Client: The target is a Peptidase C39 family protein from Tenacibaculum, and the sequence may be only one domain of it. C39 peptidases are a family of cysteine proteases. The binder is a 63-residue minibinder. The sequences are as follows.
Target: MDSLRKHRENEESKEFAETQSITFIPQPFNSMLCGQACLAMIMGKTINEICKDLGKDWSTCIQSDIMPFLNRNGYKTRLIKGVDIDFDEVPNSSIIRIAYPNEKAHFIIKSETKYIDPDYGIIQEVKANRKITHYLTYAKKTQ
Starting binder: QSEEDREFERLLERLRDYIEEYGNEGLKYIHRVLLEAYLENKDDPEAQKLVREILREVLRAIQ

The predicted pose of the binder on its target:
Amino acid sequence: MDSLRKHRENEESKEFAETQSITFIPQPFNSMLCGQACLAMIMGKTINEICKDLGKDWSTCIQSDIMPFLNRNGYKTRLIKGVDIDFDEVPNSSIIRIAYPNEKAHFIIKSETKYIDPDYGIIQEVKANRKITHYLTYAKKTQ
Amino acid sequence: QSEEDREFERLLERLRDYIEEYGNEGLKYIHRVLLEAYLENKDDPEAQKLVREILREVLRAIQ
Repeated sequence: MDSLRKHRENEESKEFAETQSITFIPQPFNSMLCGQACLAMIMGKTINEICKDLGKDWSTCIQSDIMPFLNRNGYKTRLIKGVDIDFDEVPNSSIIRIAYPNEKAHFIIKSETKYIDPDYGIIQEVKANRKITHYLTYAKKTQ
Repeated sequence: QSEEDREFERLLERLRDYIEEYGNEGLKYIHRVLLEAYLENKDDPEAQKLVREILREVLRAIQ
């Protein structure tokens, strides 16, 4: 078996594994639409289109709103719940649910080793004083 | 990604960190305005330079 051919195939596989790039879409200022903004960025739609398709223009739940919406729109997903999840443990192509100390929750995306926050844009690091409660991996099924 | 874009991201991240630590709705609005202005002017390097300078002045003012 040609080792050069196996090397090329491995490089192509790595590229395809990181194929989904995200274009930033900010949520409306002071809105509760961070979940819809994440979906808009992942699916290449507007936030308005997501709100209409989801049937919800208020705060979303990762398990009852976001995951089923992605599943019925051609994505394979896996939801991980827990405590003490490290941001470094979260794989690329994930929606992350962050709990704030005041019991508010927020959604961000991890993509291409960066974080994309619908409020703040592209972020290299998220401070350790923010707690992850869930993350949801996503991958488009169509090849 | 340009070095100028990386600098903008670093400066904006510092402003975010301040907002997240101390809470400030006015600064949060300023953060959003600067972010959107930078994105809207991706084909105008002089406008983006002005946005970076304003962001540096905001960061200096909150020290």
What does the site look like?

Consultant: It joins strand residues Tyr100, Tyr120, Gly121 and Ile123 of the target to loops holding Phe24, Pro26 to Asn30, Pro118, Asp119 and Glu125 to Arg130. So it offers exposed aromatic rings beside both acidic and basic groups. The binder lays two helices across it. Every structure here is modelled, and every effect on binding is a computed judgement of the interface, not a laboratory result.

Client: The first mutant makes two changes on the second helix, Glu25→Lys and Lys28→Ala. How does it compare with the parent sequence?

Consultant: It is a much poorer predicted binder, so the parent sequence stays as it is. Glu25 hydrogen-bonds to the target's Asn30, while Lys28 packs on Phe29 and forms a salt bridge with Asp119. The model settles on no reliable pose for the mutant, so its new contacts can't be read. One likely reason is that alanine has no charge to pair with Asp119, though the two changes aren't separated.

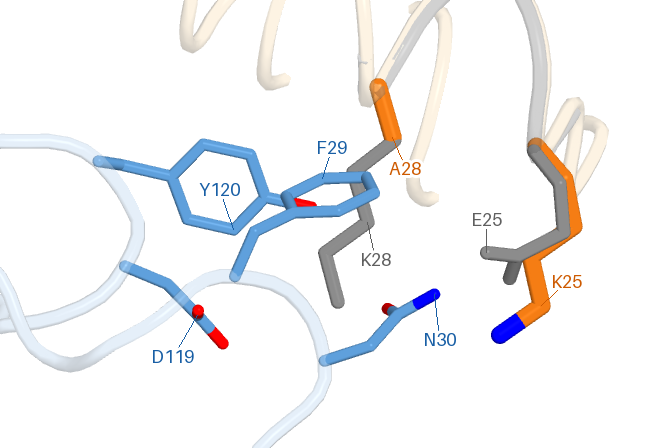
Glu25→Lys and Lys28→Ala laid onto the earlier pose, with old side chains gray, new ones orange and target residues Phe29, Asn30, Asp119 and Tyr120 blue. In every panel, a dashed line is a polar contact in that particular model; a bond that most other predictions lack is treated as absent in the text.

Client: What about Glu13→Tyr and Glu20→Trp on the first helix, together with Glu25→Lys again?

Consultant: This mutant is far less likely to bind, by the model, and nothing is carried forward. In the parent sequence, Glu13 lies against the target's Ile123 and Gln124 and hydrogen-bonds to the backbone of Gln124 and Glu125. Glu20 hydrogen-bonds to Tyr100 and Tyr120 and pairs with Arg130. No dependable pose remains. Tryptophan can't supply the negative charge that faces Arg130, which may be part of the trouble, but any of the three changes could contribute.

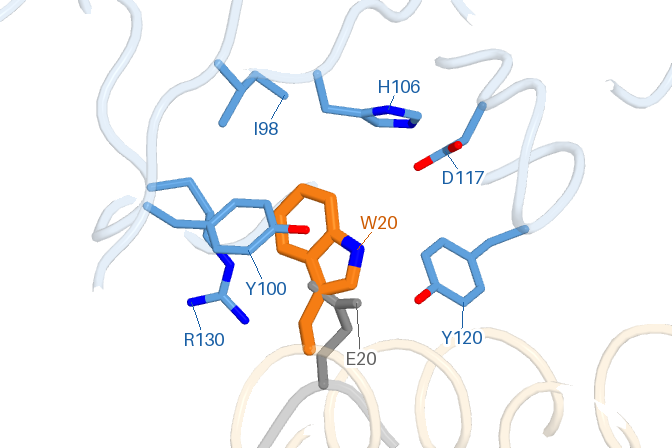
Glu20→Trp in close-up, with target residues Ile98, Tyr100, His106, Asp117, Tyr120 and Arg130.

Client: The next mutant has Leu12→Phe and Arg16→Ser on the first helix and Tyr29→Met on the second. What is its outcome?

Consultant: The combination is predicted to be very harmful, and the parent sequence is kept. Leu12 only grazes the target's Tyr120. Arg16 does more, covering Tyr120 and Ile123 and hydrogen-bonding to the backbone of Glu125, while Tyr29 rests on Phe29. The modelled pose is lost. Serine is probably too short to replace arginine's reach, but the effect can't be pinned on position 16 alone.

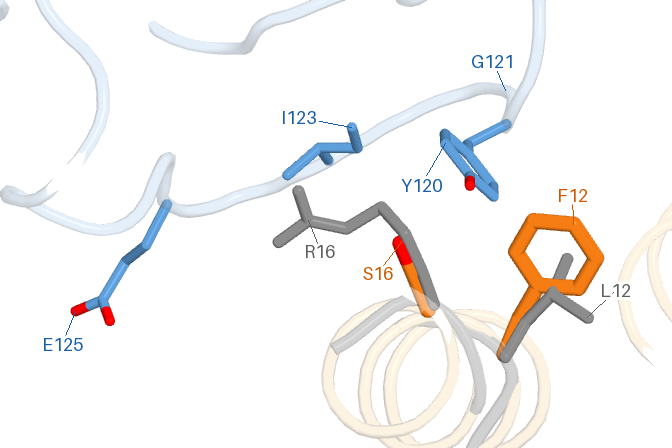
Leu12→Phe and Arg16→Ser laid onto the earlier pose, near target residues Tyr120, Gly121, Ile123 and Glu125.

Client: Now Glu13→Ser and Ile19→Val, both on the first helix.

Consultant: This one is a better predicted binder, and both changes join the parent sequence. The contacts don't plainly explain it. Ser13 merely brushes the target's Ile123, where Glu13 had packing and hydrogen bonds, and Val19 touches Tyr120 more lightly than Ile19 did. Elsewhere, the binder's Leu35 now packs on Tyr120. Removing an acid close to the target's Glu125 may ease repulsion between like charges, but that is only an inference.

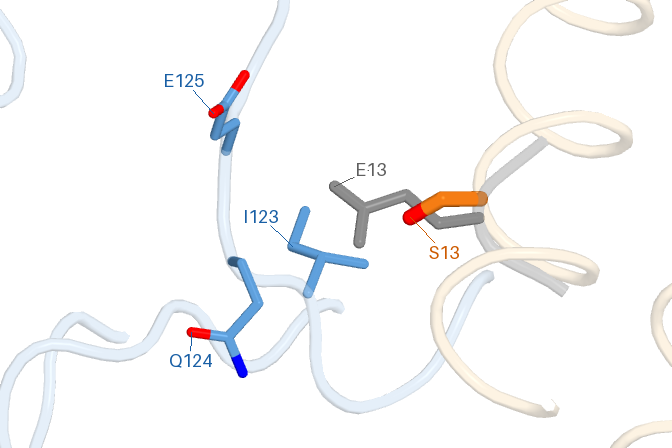
Glu13→Ser in close-up, with target residues Ile123, Gln124 and Glu125.

Client: On that new parent sequence, what do Arg16→Glu, Glu25→Asp and Leu35→Met do?

Consultant: Together they are predicted to weaken binding greatly, so none is kept. Arg16 packs on the target's Tyr120 and Ile123 and bonds to the backbone of Glu125. Glu25 bonds to Asn30, and Leu35, on the second helix, covers Phe24 and Tyr120. The mutant has no trustworthy pose. Glu16 would put a negative charge near the target's Glu125, a plausible source of repulsion, although the other two changes may matter as well.

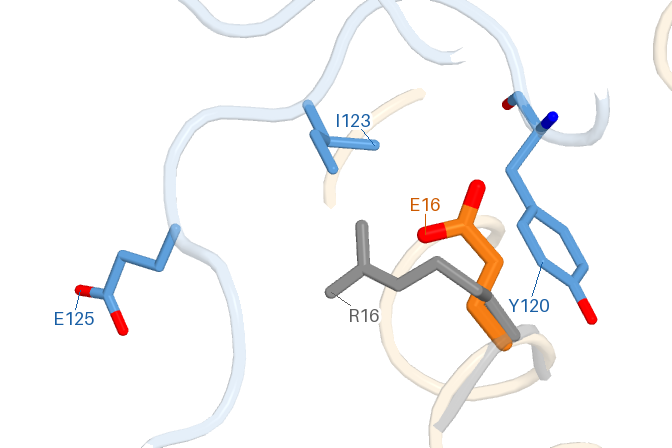
Arg16→Glu laid onto the earlier pose, with target residues Tyr120, Ile123 and Glu125.

Client: And Leu12→Met with Arg16→Leu?

Consultant: The modelled interaction gets much weaker, and the parent sequence is unchanged. Leu12 has no steady contact to lose, whereas Arg16 has its packing on the target's Tyr120 and Ile123 and its hydrogen bond to the Glu125 backbone. Again the model can't place the mutant reliably. Leucine could still pack but can't hydrogen-bond through its side chain, which may be why it fails to stand in for arginine.

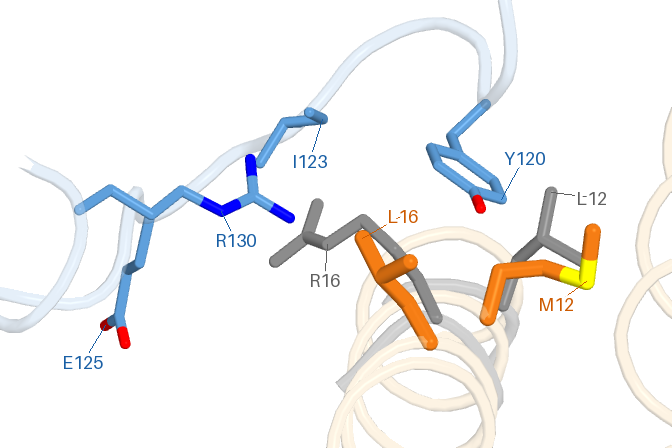
Leu12→Met and Arg16→Leu in close-up, with target residues Tyr120, Ile123, Glu125 and Arg130.

Client: Next come Arg16→Tyr and Asp17→Gly on the first helix, plus Gly23→Glu in the loop between the helices.

Consultant: By the model, this mutant is more likely to bind, and all three changes are carried forward. Tyr16 keeps the packing on the target's Tyr120 and Ile123, adds Lys127, and swaps the hydrogen bond to the Glu125 backbone for one to the Lys127 backbone. Gly17 gives up Asp17's salt bridge with Lys127, and Glu23 makes no steady contact. Glu20 now packs on Lys127 too, although Glu25 loses its bond to Asn30. Tyrosine's mix of aromatic surface and hydroxyl probably suits this spot, but the trio is untested one by one.

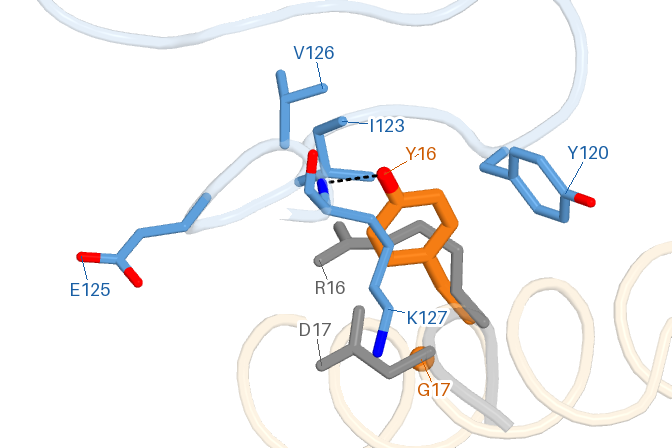
Arg16→Tyr and Asp17→Gly in close-up, with target residues Tyr120, Ile123, Glu125, Val126 and Lys127.

Client: From there, what happens with Arg10→Tyr, Glu20→Gln and Tyr29→Ala?

Consultant: It is a far poorer predicted binder, and the parent sequence stands. Position 10 grazes the target's Gln124 before and after. Gln20 still hydrogen-bonds to Tyr120 and Arg130, but it loses the bond to Tyr100, the packing on Tyr120 and the salt bridge with Arg130. Ala29 hardly reaches Phe29, and Lys28 no longer pairs with Asp119. Glutamine is close to glutamate in size but uncharged, so the missing charge is a reasonable suspect, alongside the shrunken residue 29.

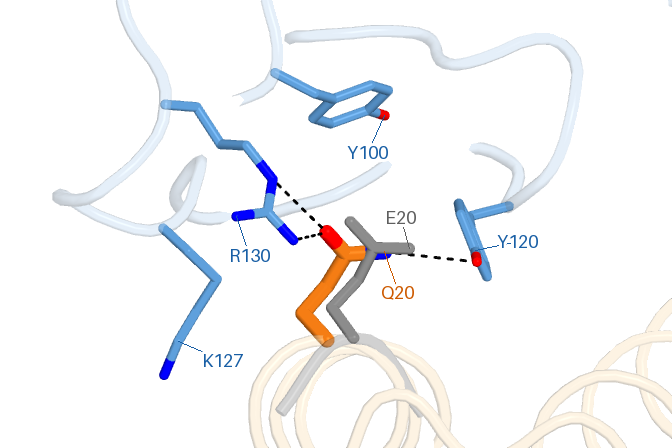
Glu20→Gln in close-up, with target residues Tyr100, Tyr120, Lys127 and Arg130.

Client: How does the pair Tyr16→Ala and Leu35→Gln fare?

Consultant: It is predicted to be severely harmful, and neither change is kept. Ala16 holds on to the target's Tyr120 but loses Ile123, Lys127 and the backbone hydrogen bond. Gln35 still packs on Phe24, but exchanges its packing on Tyr120 for a hydrogen bond to that residue's backbone. New hydrogen bonds from Glu25 and Lys28 to Asn30 don't make up for this in the prediction. The likeliest reason is lost nonpolar surface, at one position or both.

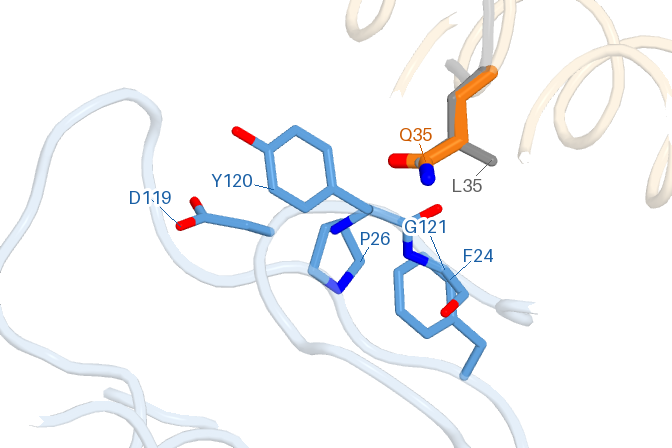
Leu35→Gln in close-up, with target residues Phe24, Pro26, Asp119, Tyr120 and Gly121.

Client: Then Tyr29→Lys and Glu36→Leu, both on the second helix.

Consultant: This mutant is predicted to be harmless, about level with the parent sequence, which is retained without either change. Lys29 still packs on the target's Phe29, as Tyr29 does. Leu36 just reaches Pro26, where Glu36 has no steady contact. Glu25 and Lys28 also gain hydrogen bonds to Asn30. Lysine's long carbon chain can probably cover much of what the tyrosine ring covers.

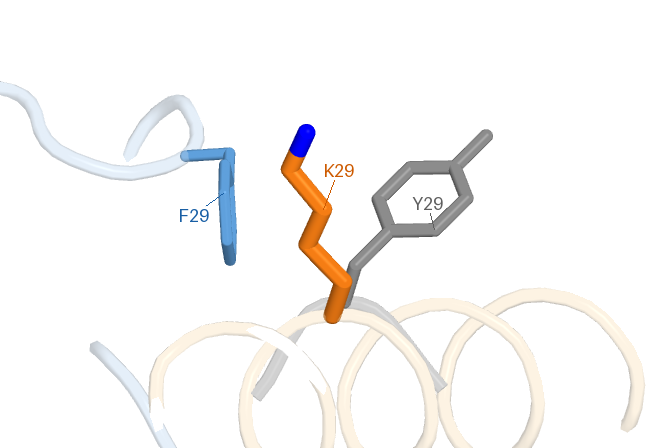
Tyr29→Lys in close-up, with target residue Phe29.

Client: Back on the first helix, what do Ser13→Asp and Tyr16→Trp give?

Consultant: Binding is predicted to weaken sharply, so the parent sequence remains. Ser13 packs on the target's Gln124 and hydrogen-bonds to its backbone. Tyr16 covers Tyr120, Ile123 and Lys127 and bonds to the Lys127 backbone. No steady pose survives. Asp13 brings an acid back near the target's Glu125, which may be repulsive, but the tryptophan could be just as much to blame.

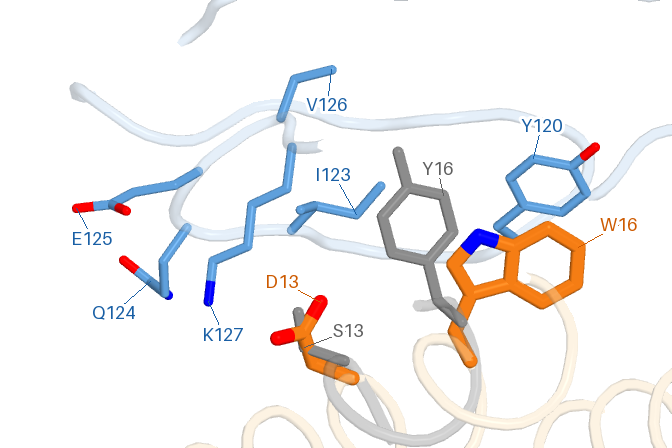
Ser13→Asp and Tyr16→Trp in close-up, with target residues Tyr120, Ile123, Gln124, Glu125, Val126 and Lys127.

Client: What about Leu12→Met with Tyr16→His?

Consultant: It is a poorer predicted binder, by a plain margin, and neither change is adopted. His16 packs only on the target's Tyr120, losing Ile123, Lys127 and the backbone hydrogen bond. Met12 loses a faint touch on Tyr120. Glu20 lets go of Tyr100, and Lys28 of Asp119, while Glu9 gains a salt bridge with Lys114. Histidine's smaller ring probably covers less of the surface than tyrosine's.

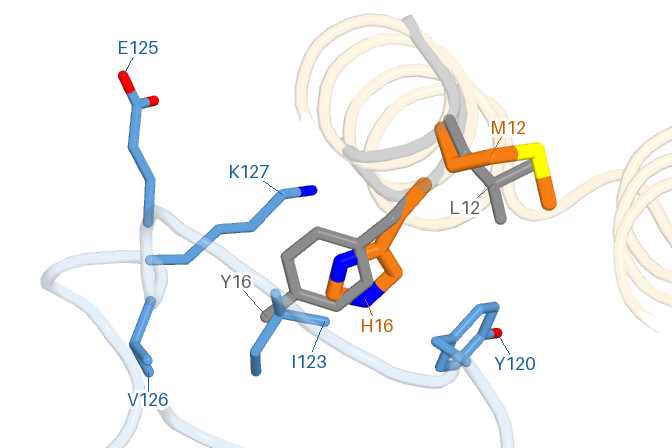
Leu12→Met and Tyr16→His in close-up, with target residues Tyr120, Ile123, Glu125, Val126 and Lys127.

Client: On the second helix, consider His31→Gln and Arg32→Leu.

Consultant: The model makes this mutant much less likely to bind, and the parent sequence is unaltered. His31 packs on the target's Tyr120. Arg32 packs on Phe29, hydrogen-bonds to the backbone of Gln27 and Asp119, and forms a salt bridge with Asp119. The mutant has no convincing pose. Leucine can't offer a positive charge to Asp119, a probable cost, though the loss of His31 is mixed in.

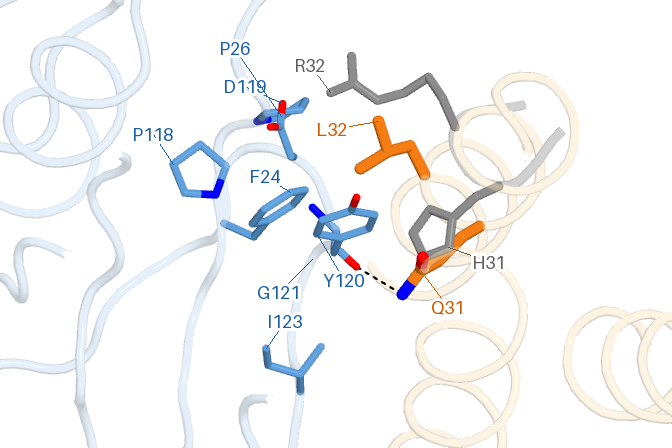
His31→Gln and Arg32→Leu in close-up, with target residues Phe24, Pro26, Pro118, Asp119, Tyr120, Gly121 and Ile123.

Client: Can the binder take larger side chains, with Val19→Tyr and Leu35→Phe?

Consultant: The prediction is strongly unfavorable, with a much weaker modelled interaction, and both changes are dropped. Val19 packs on the target's Tyr120, and Leu35 on Phe24 and Tyr120. No pose holds up once both are enlarged. The added bulk may simply not fit, but the result doesn't show which ring causes the problem.

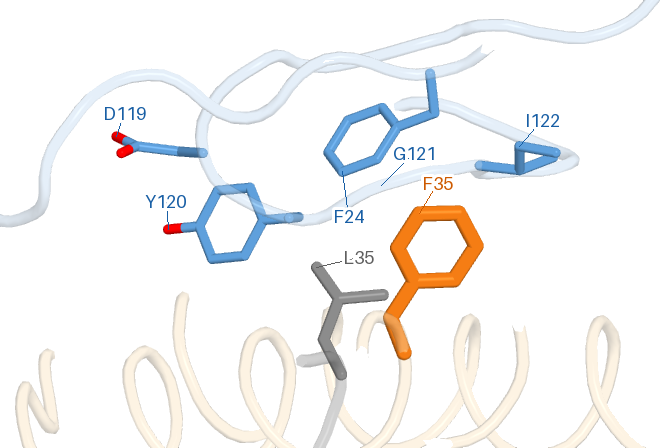
Leu35→Phe in close-up, with target residues Phe24, Asp119, Tyr120, Gly121 and Ile122.

Client: And Lys28→Gly with Leu35→Lys?

Consultant: These are predicted to be highly damaging together, and the parent sequence is kept. Lys28 packs on the target's Phe29 and Tyr120 and pairs with Asp119, while Leu35 covers Phe24 and Tyr120. The mutant can't be placed with confidence. Glycine removes the whole charged side chain, and that probably hurts, with Lys35 possibly adding to it.

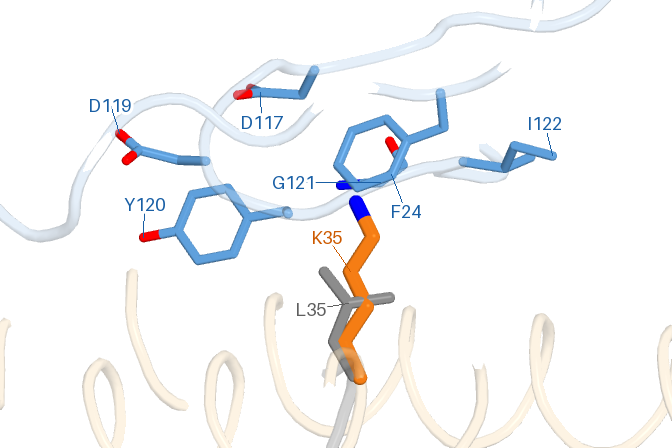
Leu35→Lys laid onto the earlier pose, with target residues Phe24, Asp117, Asp119, Tyr120, Gly121 and Ile122.

Client: The next mutant pairs Glu9→Gln, early in the first helix, with Leu35→Asn.

Consultant: It is a far worse predicted binder, and nothing changes in the parent sequence. Glu9 packs on the target's Ile122, and Leu35 again sits on Phe24 and Tyr120. The model offers no firm pose. Asparagine is polar and a poor match for those two rings, which is the likelier reason, though Glu9→Gln isn't ruled out.

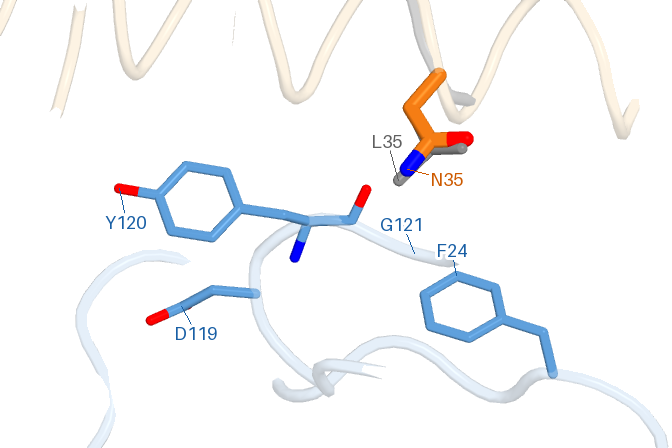
Leu35→Asn laid onto the earlier pose, with target residues Phe24, Asp119, Tyr120 and Gly121.

Client: What do Glu25→Leu and His31→Tyr do on the second helix?

Consultant: They are predicted to strengthen binding, and both enter the parent sequence. Leu25 packs on the target's Phe29 and Asn30, where Glu25 barely made contact. Tyr31 keeps His31's packing on Tyr120 and adds a hydrogen bond to that residue's backbone. Some hydrogen bonds disappear, from Ser13 to Gln124, Glu20 to Tyr100 and Arg32 to the Asp119 backbone. The extra nonpolar and aromatic surface probably outweighs them, but the two changes share the credit.

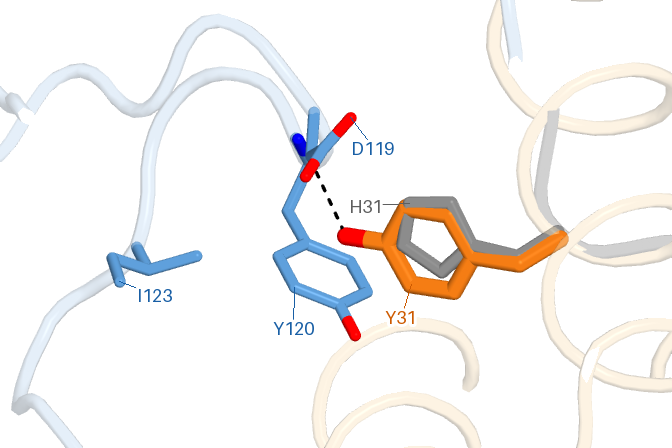
His31→Tyr in close-up, with target residues Asp119, Tyr120 and Ile123.

Client: With those in place, how do Gly17→Leu, Glu21→Ala and Arg32→Lys compare?

Consultant: The mutant is predicted to be harmful, clearly though not drastically, and the parent sequence stays. Lys32 keeps the packing on the target's Phe29 and the hydrogen bond to the Gln27 backbone, but loses the salt bridge with Asp119. Leu17 and Ala21 gain nothing on the target. The lost charge pairing is the most visible cost, though lysine is also positive, so charge alone doesn't explain it.

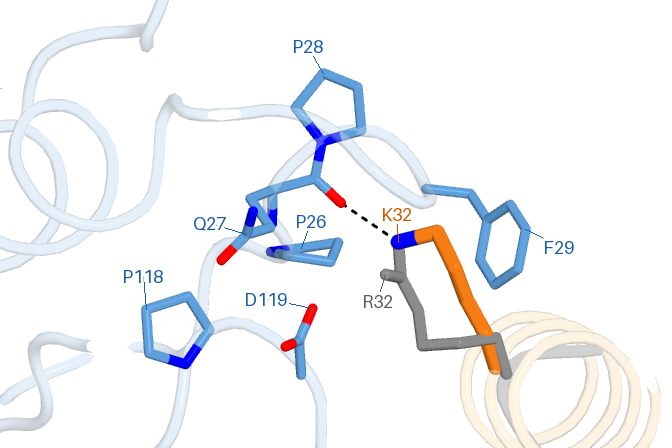
Arg32→Lys in close-up, with target residues Pro26, Gln27, Pro28, Phe29, Pro118 and Asp119.

Client: Which sequence is the overall best, and how does it differ from the start?

Consultant: It is the parent sequence as it now stands, a far better predicted binder than the starting design. It carries Glu13→Ser, Arg16→Tyr, Asp17→Gly, Ile19→Val, Gly23→Glu, Glu25→Leu and His31→Tyr.
Best binder: QSEEDREFERLLSRLYGYVEEYENLGLKYIYRVLLEAYLENKDDPEAQKLVREILREVLRAIQ

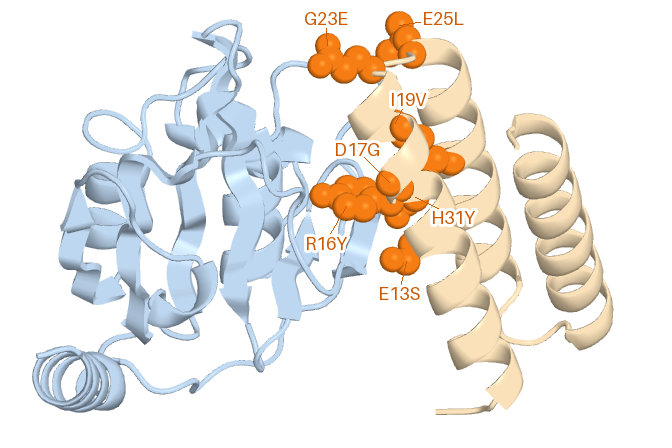
The whole modelled complex, with the target pale blue, the binder pale orange and the side chains that differ from the start as orange spheres.

Client: So what does this target want from a binder?

Consultant: The predictions favor two helices that surround the target's Tyr120 with nonpolar and aromatic side chains and place charges at the edges. On the first helix, position 16 does best as tyrosine. Serine, glutamate, leucine, alanine, tryptophan and histidine there all belong to poorer mutants. Position 19 suits a small nonpolar residue such as valine, and position 20 a glutamate facing Arg130. At position 13, serine looks safer than an acid near Glu125.

On the second helix, Leu35 covers Phe24 and Tyr120, and every mutant that replaces it is much poorer, whether the newcomer is polar, charged, or nonpolar like methionine and phenylalanine. Lys28 and Arg32 should stay positive to meet Asp119, with arginine favored over lysine at 32. Leucine at 25 and tyrosine at 31 add useful surface. Position 29 needs a side chain long enough to cover Phe29, and tyrosine or lysine seems to serve.

What to avoid, then, is stripping charge from positions 20, 28 or 32, putting polar groups at 35, or adding bulk at 19 and 35. Nearly all these changes were combined with others, so each lesson is a lean in the predictions, not a proven rule.